# Antibody Binding to a Rhodanese-Related Sulfurtransferase

The target is a rhodanese-related sulfurtransferase from Actinomycetospora. Its binding site combines the N-terminal segment with several helices and adjoining loops, presenting both hydrophobic and charged side chains to an antibody Fv.

Target sequence: MYQEMSVHELAEGLERRDVVLLDVRDADHFAAGHIPGSLPVRLPDLPGRLRDPEDELWVRLFGARRPVLIRVGVVGDAERSIDAAAILGEVGVESYVVAGGTRAWSAAGRPLNRRW

Starting antibody: VH: DVQLQESGPSLVKPSQTLSLTCSVTGDSIFYGVWSWIRKFPGNRLEYMGYVKYRDRTNYNPSLKSRISITRDTSKNQYYLDLNSVTTEDTATYYCANLNRGYWGQGTLVTVSA VL: DIVLTQSPATLSVTPGNSVSLSCRASQSISSQLHWYQQKSHESPRLLIKYARKLQSGIPSRFRGRGRGTRFRLSINSVETEDFGMYFCQQTRNFQLTFGGGTKLEIK

Predicted starting complex, target first:
């Protein structure tokens, strides 16, 4: 189960640091251009990372010091975003699929980062 | 494999509290969304609410003043308390993890004087 | 509240024939609709998630379609084990709701 989040809502949430943004695309797409502050998480790895207490993502989501207001945003293509949201839902994490993904972000005049 | 089993009284008097336990085996209830659903005579299903990590809950607004859902991860159990019951609360009660499609067998609770 | 209206309330069919069950939402729920089957004295069984995703172990004669406010569950060549209640459920928001159900019965 998931909700939708606009790129405007996402930008505000990232600025206020009350959103954790996951990018579930392949590493090549992430490196070619991603929303600033997004965490690259390969979709096949997500289930294992969500159940590993030593994983950085697990600590961010389930750790004792996590702020209550942190929302989990998901960016990917439409199918991958829904699949990621389903995986997150299975471990009890409510998520928001970012409407239009990186294309909507760029179309709104917002910058993308590249990892080199 | 994950299994859910409801337990509790089958008969409750009006104005009392209905208390049910869901025992879960095959996975830790730390992960996931753990729900209560009831089926009324006449086959209408009503979502009652859930509990999940950090003991966060969400309740059907029609029940919000009367319902409490809690969990005990050390026993791998979660609970329903429904206060001030009336005969209209007569139903089959299910515990469920809807995201994974797991349901208990259901337990009929009759509210009668 | 998102209200789900299922029709017809009862559908009588001879085994071997095909049927289609309707679920209508009071507002758009995108594709966030699930279908359940419940036979007498059994717990609900998840058939289809997200309008079209057939679940593991569910026969391919079941098919879901729809988006927005109008959804259908089709059963090609109904078998005797298919008789029972069918419910739709929306997951668009956290106030989850179920449809009133369609009873599929032998003609």
């Amino acid at each position: 189960m998931y909700q939708e989040m606009s790129v405007h809502e996402l930008a505000e949430g990232l600025e206020r640091r009350d959103v954790v943004l996951l990018d579930v695309r392949d590493a090549d797409h992430f490196a070619a251009g991603h929303i600033p502050g997004s965490l690259p998480v390969r979709l096949p790895d997500l289930p294992g990372r969500l159940r590993d207490p030593e994983d950085e993502l697990w600590v961010r989501l389930f750790g004792a010091r996590r702020p209550v207001l942190i929302r989990v945003g998901v960016v990917g293509d439409a199918e991958r975003s829904i699949d990621a949201a389903a995986i997150l839902g299975e471990v009890g994490v409510e998520s928001y699929v970012v409407a239009g993904g990186t294309r909507a972000w760029s179309a709104a005049g917002r910058p993308l980062n590249r990892r080199w | 494999d994950v299994q859910l089993q409801e337990s509790g009284p089958s008969l409750v008097k009006p104005s009392q509290t209905l208390s049910l336990t869901c025992s879960v085996t095959g996975d830790s209830i730390f992960y996931g969304v753990w729900s209560w659903i009831r089926k009324f005579p006449g086959n209408r299903l009503e979502y009652m609410g859930y509990v999940k990590y950090r003991d966060r809950t969400n309740y059907n607004p029609s029940l919000k003043s009367r319902i409490s859902i809690t969990r005990d991860t050390s026993k791998n159990q979660y609970y329903l308390d429904l206060n001030s019951v009336t005969t209209e609360d007569t139903a089959t009660y299910y515990c469920a993890n809807l995201n994974r499609g797991y349901w208990g067998q259901g337990t009929l609770v009759t509210v009668s004087a | 509240d998102i209200v789900l209206t299922q029709s017809p309330a009862t559908l009588s069919v001879t085994p071997g024939n095909s049927v289609s069950l309707s679920c209508r939402a009071s507002q758009s729920i995108s594709s966030q609709l699930h279908w359940y089957q419940q036979k007498s004295h059994e717990s609900p069984r998840l058939l289809i998630k997200y309008a079209r995703k057939l679940q593991s172990g569910i026969p391919s004669r079941f098919r879901g379609r729809g988006r927005g406010t109008r959804f259908r569950l089709s059963i090609n060549s109904v078998e005797t084990e298919d008789f029972g209640m069918y419910f739709c459920q929306q997951t668009r928001n956290f106030q989850l709701t179920f449809g009133g159900g369609t009873k599929l019965e032998i003609k």

All structures and binding changes described here come from computation, and none has been checked by experiment. Numbering runs sequentially along each chain, and residues without a heavy-chain or light-chain label belong to the target. Each design is built from and compared with the reference, the best design so far.

## The N-terminal segment and its neighbours

Design 1. Light-chain Ser31 has no lasting target contact, while light-chain Phe94 rests against Met1. What does light-chain S31Q/F94N do?

Prediction: The pair is predicted to boost binding and becomes the reference. Light-chain Asn94 hydrogen-bonds to Glu94, and light-chain Gln31 grazes Tyr2 and Ile82. New hydrogen bonds also link heavy-chain Asn99 to the Met1 backbone and light-chain Ser30 to Glu4. A polar partner for Glu94 may help, though neither change is tested alone.

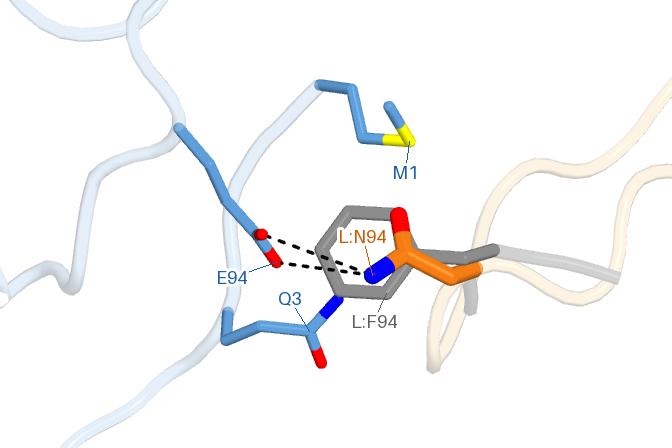
Light-chain F94N is shown with the old side chain gray, the new one orange, and target Met1, Gln3 and Glu94 blue. Dashes in these pictures mark polar contacts in a single prediction; a bond that most other predictions lack is treated as absent in the text.

Design 2. Heavy-chain Phe30 lies against Trp58 and Phe62, heavy-chain Val33 touches Gly92, and light-chain Ser30 hydrogen-bonds to Glu4. How does heavy-chain F30M/V33W with light-chain S30L fare?

Prediction: It is predicted to diminish binding. Heavy-chain Trp33 spans Met1, Gly92, Val93 and Glu94 and bonds to the Gly89 backbone, but heavy-chain Met30 makes no stable contact, and light-chain Leu30 meets Glu4 without a hydrogen bond. Those losses may outweigh the tryptophan's wider reach.

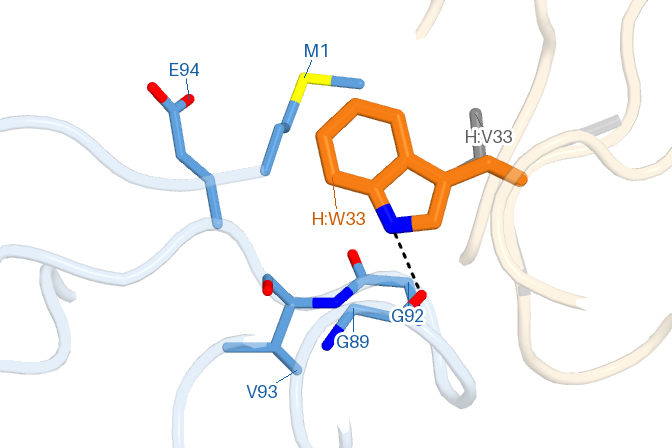
Heavy-chain V33W appears with target Met1, Gly89, Gly92, Val93 and Glu94.

Design 3. Light-chain Tyr50 hydrogen-bonds to the Met1 backbone and nestles among Met1, Tyr2, Ile82 and Ala86, while light-chain Lys53 forms a salt bridge with Asp83. What follows from light-chain Y50M/K53Y?

Prediction: Computed binding stays about level, and the reference stands. Light-chain Met50 still contacts Met1 and Tyr2, while light-chain Tyr53 gives up the salt bridge and only brushes Ile82. A new bond from heavy-chain Arg54 to the Leu61 backbone may partly compensate.

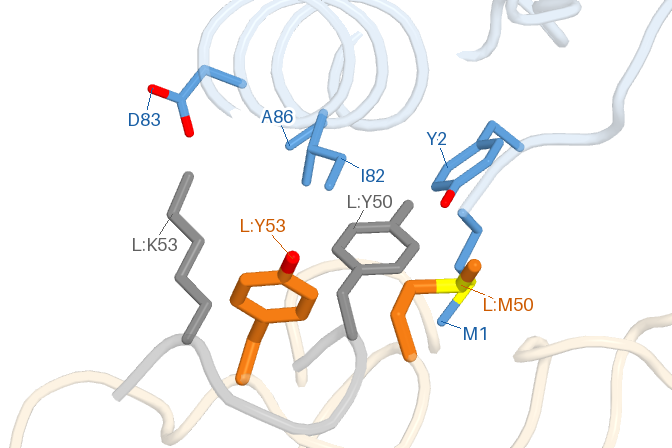
Light-chain Y50M/K53Y is shown with target Met1, Tyr2, Ile82, Asp83 and Ala86.

## The surfaces around Trp58 and Ile82

Design 4. Heavy-chain Tyr31 contacts Arg51, Phe62 and Val91 and hydrogen-bonds to Trp58. Light-chain Tyr50 bridges the N-terminus and the Ile82 helix, and light-chain Leu96 grazes Met1. What happens with heavy-chain Y31N and light-chain Y50Q/L96I?

Prediction: These changes are predicted to diminish binding sharply. No reliable bound arrangement emerges, so new contacts cannot be assigned. Exchanging two well-connected rings for smaller amides plausibly removes too much packing, although the individual effects cannot be separated.

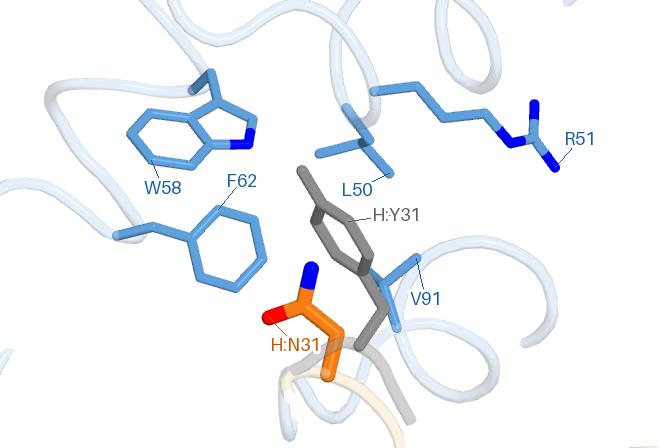
Heavy-chain Y31N is drawn with target Leu50, Arg51, Trp58, Phe62 and Val91.

Design 5. Heavy-chain Lys52 lightly touches Gly92 and Glu94, and light-chain Tyr50 combines packing with its bond to Met1. How does heavy-chain K52Y with light-chain Y50F compare?

Prediction: Little difference in binding is expected, and neither change is kept. Heavy-chain Tyr52 remains marginal. Light-chain Phe50 loses Met1 but holds Tyr2, Ile82 and Ala86, suggesting that hydrophobic packing matters more here than the hydroxyl.

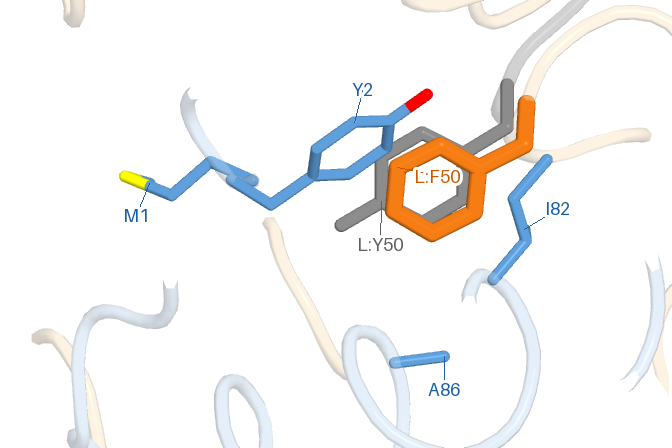
Light-chain Y50F appears with target Met1, Tyr2, Ile82 and Ala86.

Design 6. Heavy-chain Tyr31 bonds to Trp58 amid Arg51, Phe62 and Val91, and light-chain Lys53 pairs with Asp83. What is the effect of heavy-chain Y31F with light-chain K53R?

Prediction: The combination is predicted to diminish binding greatly. Light-chain Arg53 preserves the salt bridge. Heavy-chain Phe31 touches Trp58 and Phe62 but loses the hydrogen bond, Arg51 and Val91, and neighbouring heavy-chain Phe30 loses both aromatic partners. The missing hydroxyl is the likelier cause, perhaps because it helps position this loop.

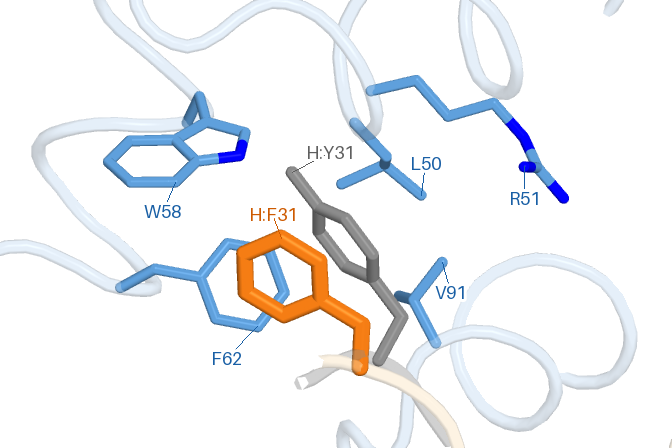
Heavy-chain Y31F is shown with target Arg51, Trp58, Phe62 and Val91.

Design 7. Heavy-chain Tyr31 has Arg51 among its packing partners, and light-chain Asn94 hydrogen-bonds to Glu94. Where does heavy-chain Y31D with light-chain N94Q lead?

Prediction: Modelled binding diminishes. Heavy-chain Asp31 forms a salt bridge with Arg51 and retains Val91, but leaves Trp58 and Phe62. Light-chain Gln94 merely skims Met1 and Glu94. The new charge pair apparently cannot replace the lost aromatic packing and hydrogen bonds.

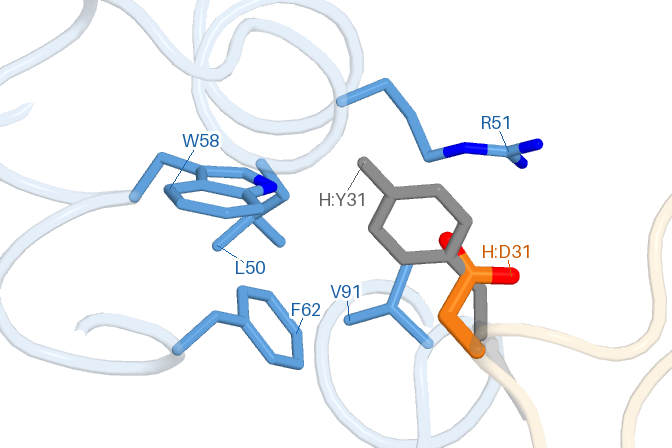
Heavy-chain Y31D is drawn with target Arg51, Trp58, Phe62 and Val91.

Design 8. Heavy-chain Asp27 pairs with Arg51, heavy-chain Gly32 shares a backbone-to-backbone hydrogen bond with Val91, and light-chain Tyr50 contacts Met1, Tyr2, Ile82 and Ala86. What comes of heavy-chain D27E/G32L with light-chain Y50W?

Prediction: Together they are predicted to diminish binding severely, and the antibody cannot be placed on the target with confidence. All three side chains grow, so crowding is possible, but there are no contacts to show which change is responsible.

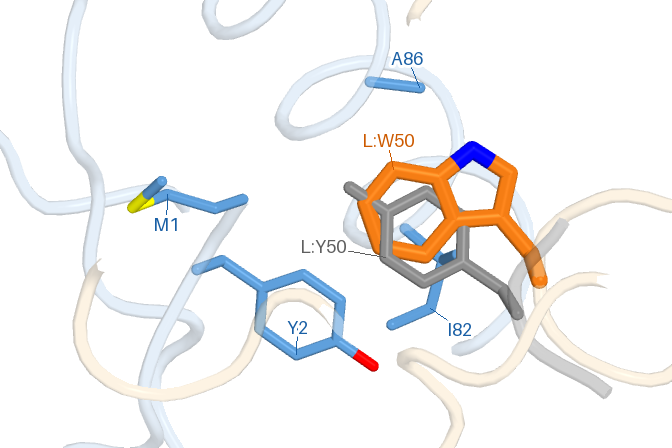
Light-chain Y50W appears with target Met1, Tyr2, Ile82 and Ala86.

## The helix from Glu79 to Val91

Design 9. Heavy-chain Asn99 bonds to the Met1 and Gly89 backbones, light-chain Gln32 touches Tyr2 and bonds to its backbone, and light-chain Lys53 pairs with Asp83. What does heavy-chain N99Q with light-chain Q32N/K53R do?

Prediction: This set is predicted to boost binding, and all three changes enter the reference. Light-chain Arg53 forms salt bridges with both Glu79 and Asp83, bonds to the Glu79 backbone and leans on Ile82. Light-chain Asn32 keeps the Tyr2 contacts, while heavy-chain Gln99 loses the hydrogen bonds and lies against Met1, Gly89 and Glu90. Arginine's broad charged group probably suits this acidic helix, but the same change has no such reach in design 6 and cannot take sole credit.

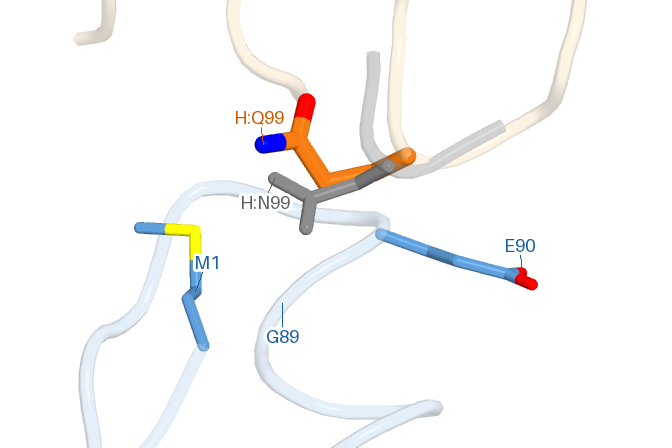
Heavy-chain N99Q is shown with target Met1, Gly89 and Glu90.

Design 10. Heavy-chain Arg100 rests on Glu90, close to the like charge of Arg51. How does heavy-chain R100W fare?

Prediction: Tryptophan is predicted to diminish binding. It contacts Arg51 and Glu90, while heavy-chain Gln99 loses Met1. Removing an apparent repulsion is not enough, perhaps because arginine's charge is useful near Glu90 or because the rigid ring disturbs the loop.

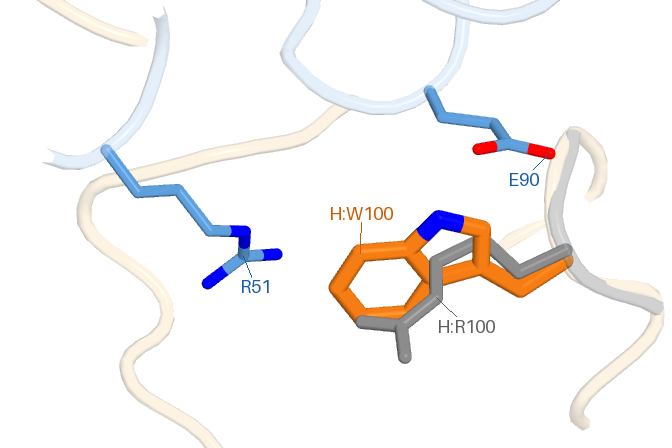
Heavy-chain R100W is drawn with target Arg51 and Glu90.

Design 11. Light-chain Tyr50 links Met1 and Tyr2 with Ile82 and Ala86, and light-chain Asn94 bonds to Glu94. What results from light-chain Y50W/N94K?

Prediction: Binding is expected to diminish. Light-chain Lys94 gains a salt bridge with Glu94, but light-chain Trp50 retains only Tyr2, which in turn loses contacts with light-chain Ser30 and Gln31. The larger ring probably fits poorly between the N-terminus and the helix, consistent with design 8.

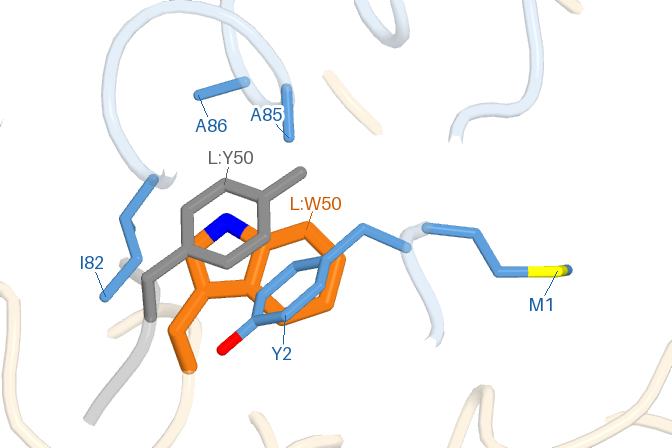
Light-chain Y50W appears with target Met1, Tyr2, Ile82, Ala85 and Ala86.

## The strand at Tyr2

Design 12. Light-chain Ser30 now sits against Tyr2. What is the effect of light-chain S30W?

Prediction: Predicted binding is essentially unchanged, so serine stays. The tryptophan covers Tyr2, Gln3 and Glu4 and hydrogen-bonds to Glu4. Losses elsewhere, including the contact of heavy-chain Gln99 with Met1, may cancel that gain.

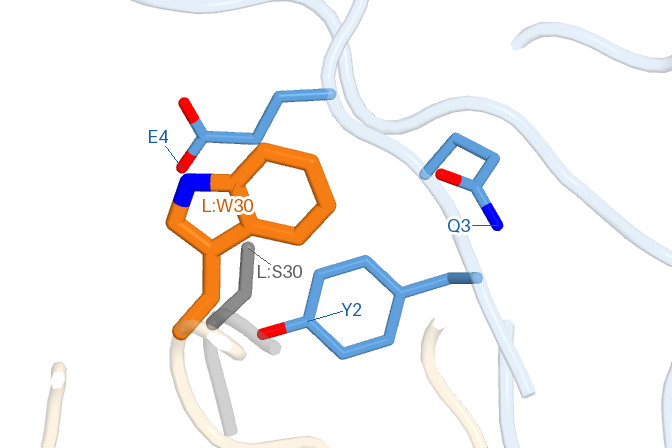
Light-chain S30W is shown with target Tyr2, Gln3 and Glu4.

Design 13. Light-chain Gln31 touches Ile82 and hydrogen-bonds to Tyr2 through its own backbone. How does light-chain Q31Y compare?

Prediction: The change is predicted to diminish binding. The ring meets Tyr2 and Ile82, but the hydrogen bond disappears, as does the one between light-chain Arg53 and the Glu79 backbone. Added bulk may push these polar partners out of alignment.

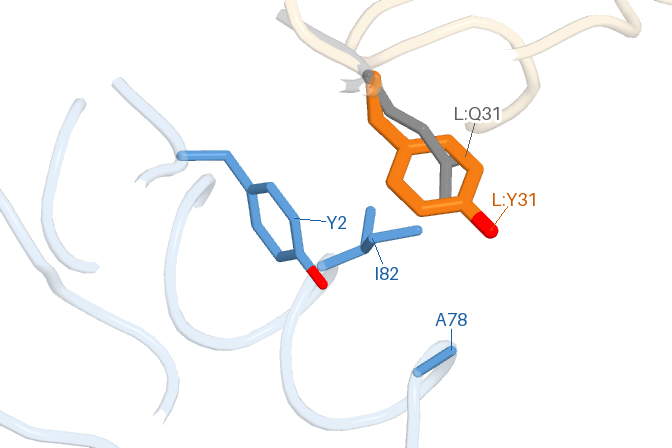
Light-chain Q31Y is drawn with target Tyr2, Ala78 and Ile82.

## Across the site from Arg51 to Met1

Design 14. Heavy-chain Tyr31 contacts Arg51, Phe62 and Val91, with hydrogen bonds to Trp58 and the Arg51 backbone. What happens with heavy-chain Y31R?

Prediction: Arginine here is predicted to diminish binding. It lies against Trp58 and Phe62 without those bonds. Heavy-chain Asp27 also loses its salt bridge, heavy-chain Phe30 its Trp58 contact, and heavy-chain Gly32 its bond to Val91. This isolated change supports the idea that tyrosine organizes the loop, and a positive charge near Arg51 may add to the cost.

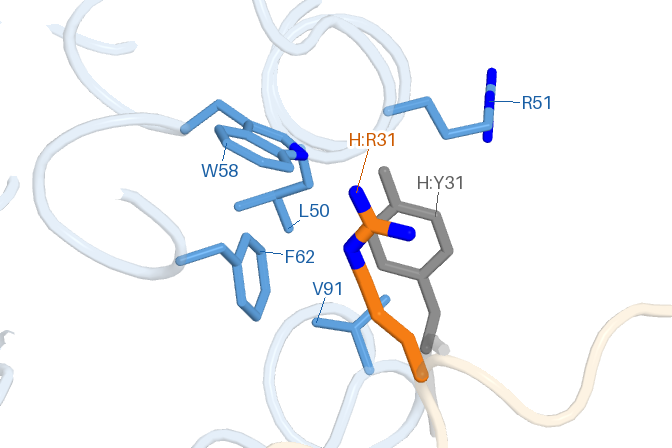
Heavy-chain Y31R appears with target Arg51, Trp58, Phe62 and Val91.

Design 15. Heavy-chain Gly32 bonds backbone to backbone with Val91, and light-chain Asn94 bonds to Glu94. What follows from heavy-chain G32Y with light-chain N94K?

Prediction: Modelled binding holds roughly steady, and the reference is retained. Heavy-chain Tyr32 hydrogen-bonds to Arg51 and contacts it along with Glu90 and Val91, while light-chain Lys94 hardly reaches Glu94. Heavy-chain Tyr31 loses its Trp58 bond and Phe62 packing, so the design seems to trade one set of contacts for another.

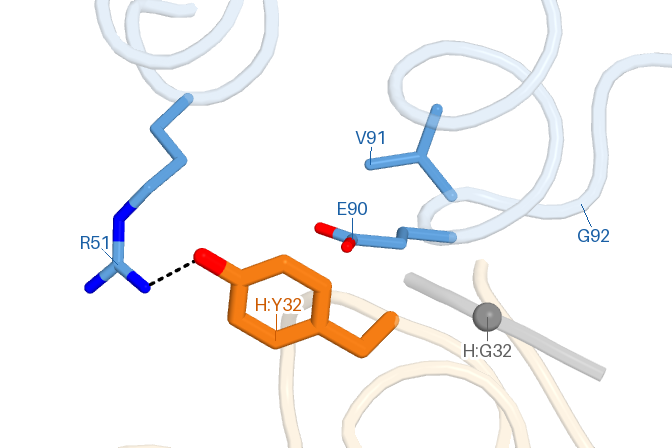
Heavy-chain G32Y is shown with target Arg51, Glu90, Val91 and Gly92.

Design 16. Light-chain Tyr50 still bonds to the Met1 backbone and sits among Met1, Tyr2, Ile82 and Ala86. What does light-chain Y50E do?

Prediction: This change alone is predicted to diminish binding drastically, leaving no trustworthy model of the complex. Glutamate would probably have to shed water to enter a largely nonpolar site near acidic Asp83, while offering little of the ring's packing.

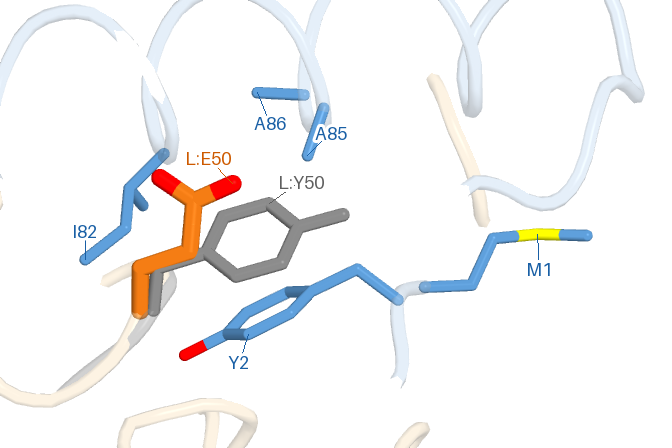
Light-chain Y50E is overlaid on the reference's pose, with target Met1, Tyr2, Ile82, Ala85 and Ala86.

Design 17. In the reference, heavy-chain Val33 touches Met1. How does heavy-chain V33F fare?

Prediction: Phenylalanine is predicted to boost binding and is carried forward. It keeps Met1 and extends to Gly89, Gly92 and Val93, although a few contacts elsewhere lapse. Glycines leave room for a flat ring to approach the backbone, which may explain the gain. Tryptophan covers similar ground in design 2, where the accompanying changes obscure its effect.

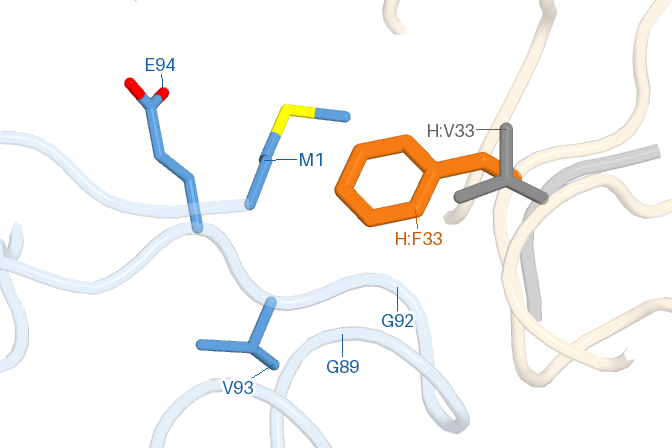
Heavy-chain V33F is drawn with target Met1, Gly89, Gly92, Val93 and Glu94.

## The whole interface

Design 17 is the best overall, with predicted binding far stronger than at the start. It carries heavy-chain V33F/N99Q and light-chain S31Q/Q32N/K53R/F94N.

Final antibody: VH: DVQLQESGPSLVKPSQTLSLTCSVTGDSIFYGFWSWIRKFPGNRLEYMGYVKYRDRTNYNPSLKSRISITRDTSKNQYYLDLNSVTTEDTATYYCANLQRGYWGQGTLVTVSA VL: DIVLTQSPATLSVTPGNSVSLSCRASQSISQNLHWYQQKSHESPRLLIKYARRLQSGIPSRFRGRGRGTRFRLSINSVETEDFGMYFCQQTRNNQLTFGGGTKLEIK

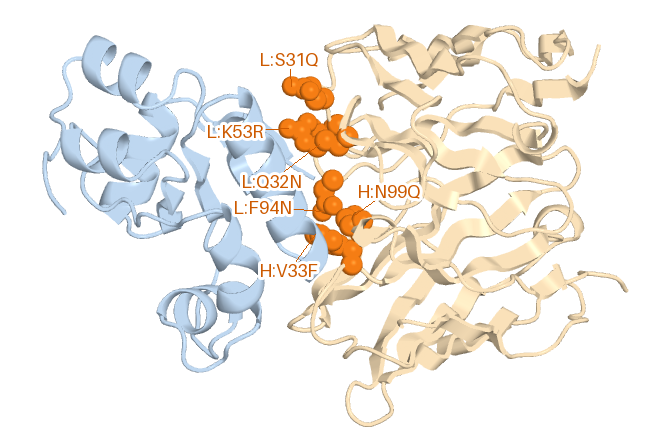
The final complex shows the target in pale blue, the antibody in pale orange, and side chains that differ from the start as orange spheres.

The predictions favor well-fitted aromatic side chains at three positions: heavy-chain Tyr31 among Arg51, Trp58, Phe62 and Val91; heavy-chain Phe33 over Met1 and the Gly92 loop; and light-chain Tyr50 between the N-terminus and Ile82. The last appears to tolerate phenylalanine or methionine, each tried alongside another change. Heavy-chain Phe30 adds packing against Trp58 and Phe62.

Around these rings, the favored design matches the target's charges. Light-chain Arg53 pairs with Glu79 and Asp83, light-chain Arg52 with Glu79, light-chain Lys49 with Glu90, and heavy-chain Asp27 with Arg51. Light-chain Gln31 and Asn32 supply hydrogen bonds to Tyr2.

The predictions disfavor replacing heavy-chain Tyr31, putting glutamate or probably tryptophan at light-chain position 50, and introducing bulky rings at heavy-chain position 100 or light-chain position 31. A larger side chain is most promising where it fills available space and leaves its neighbours' main contacts intact.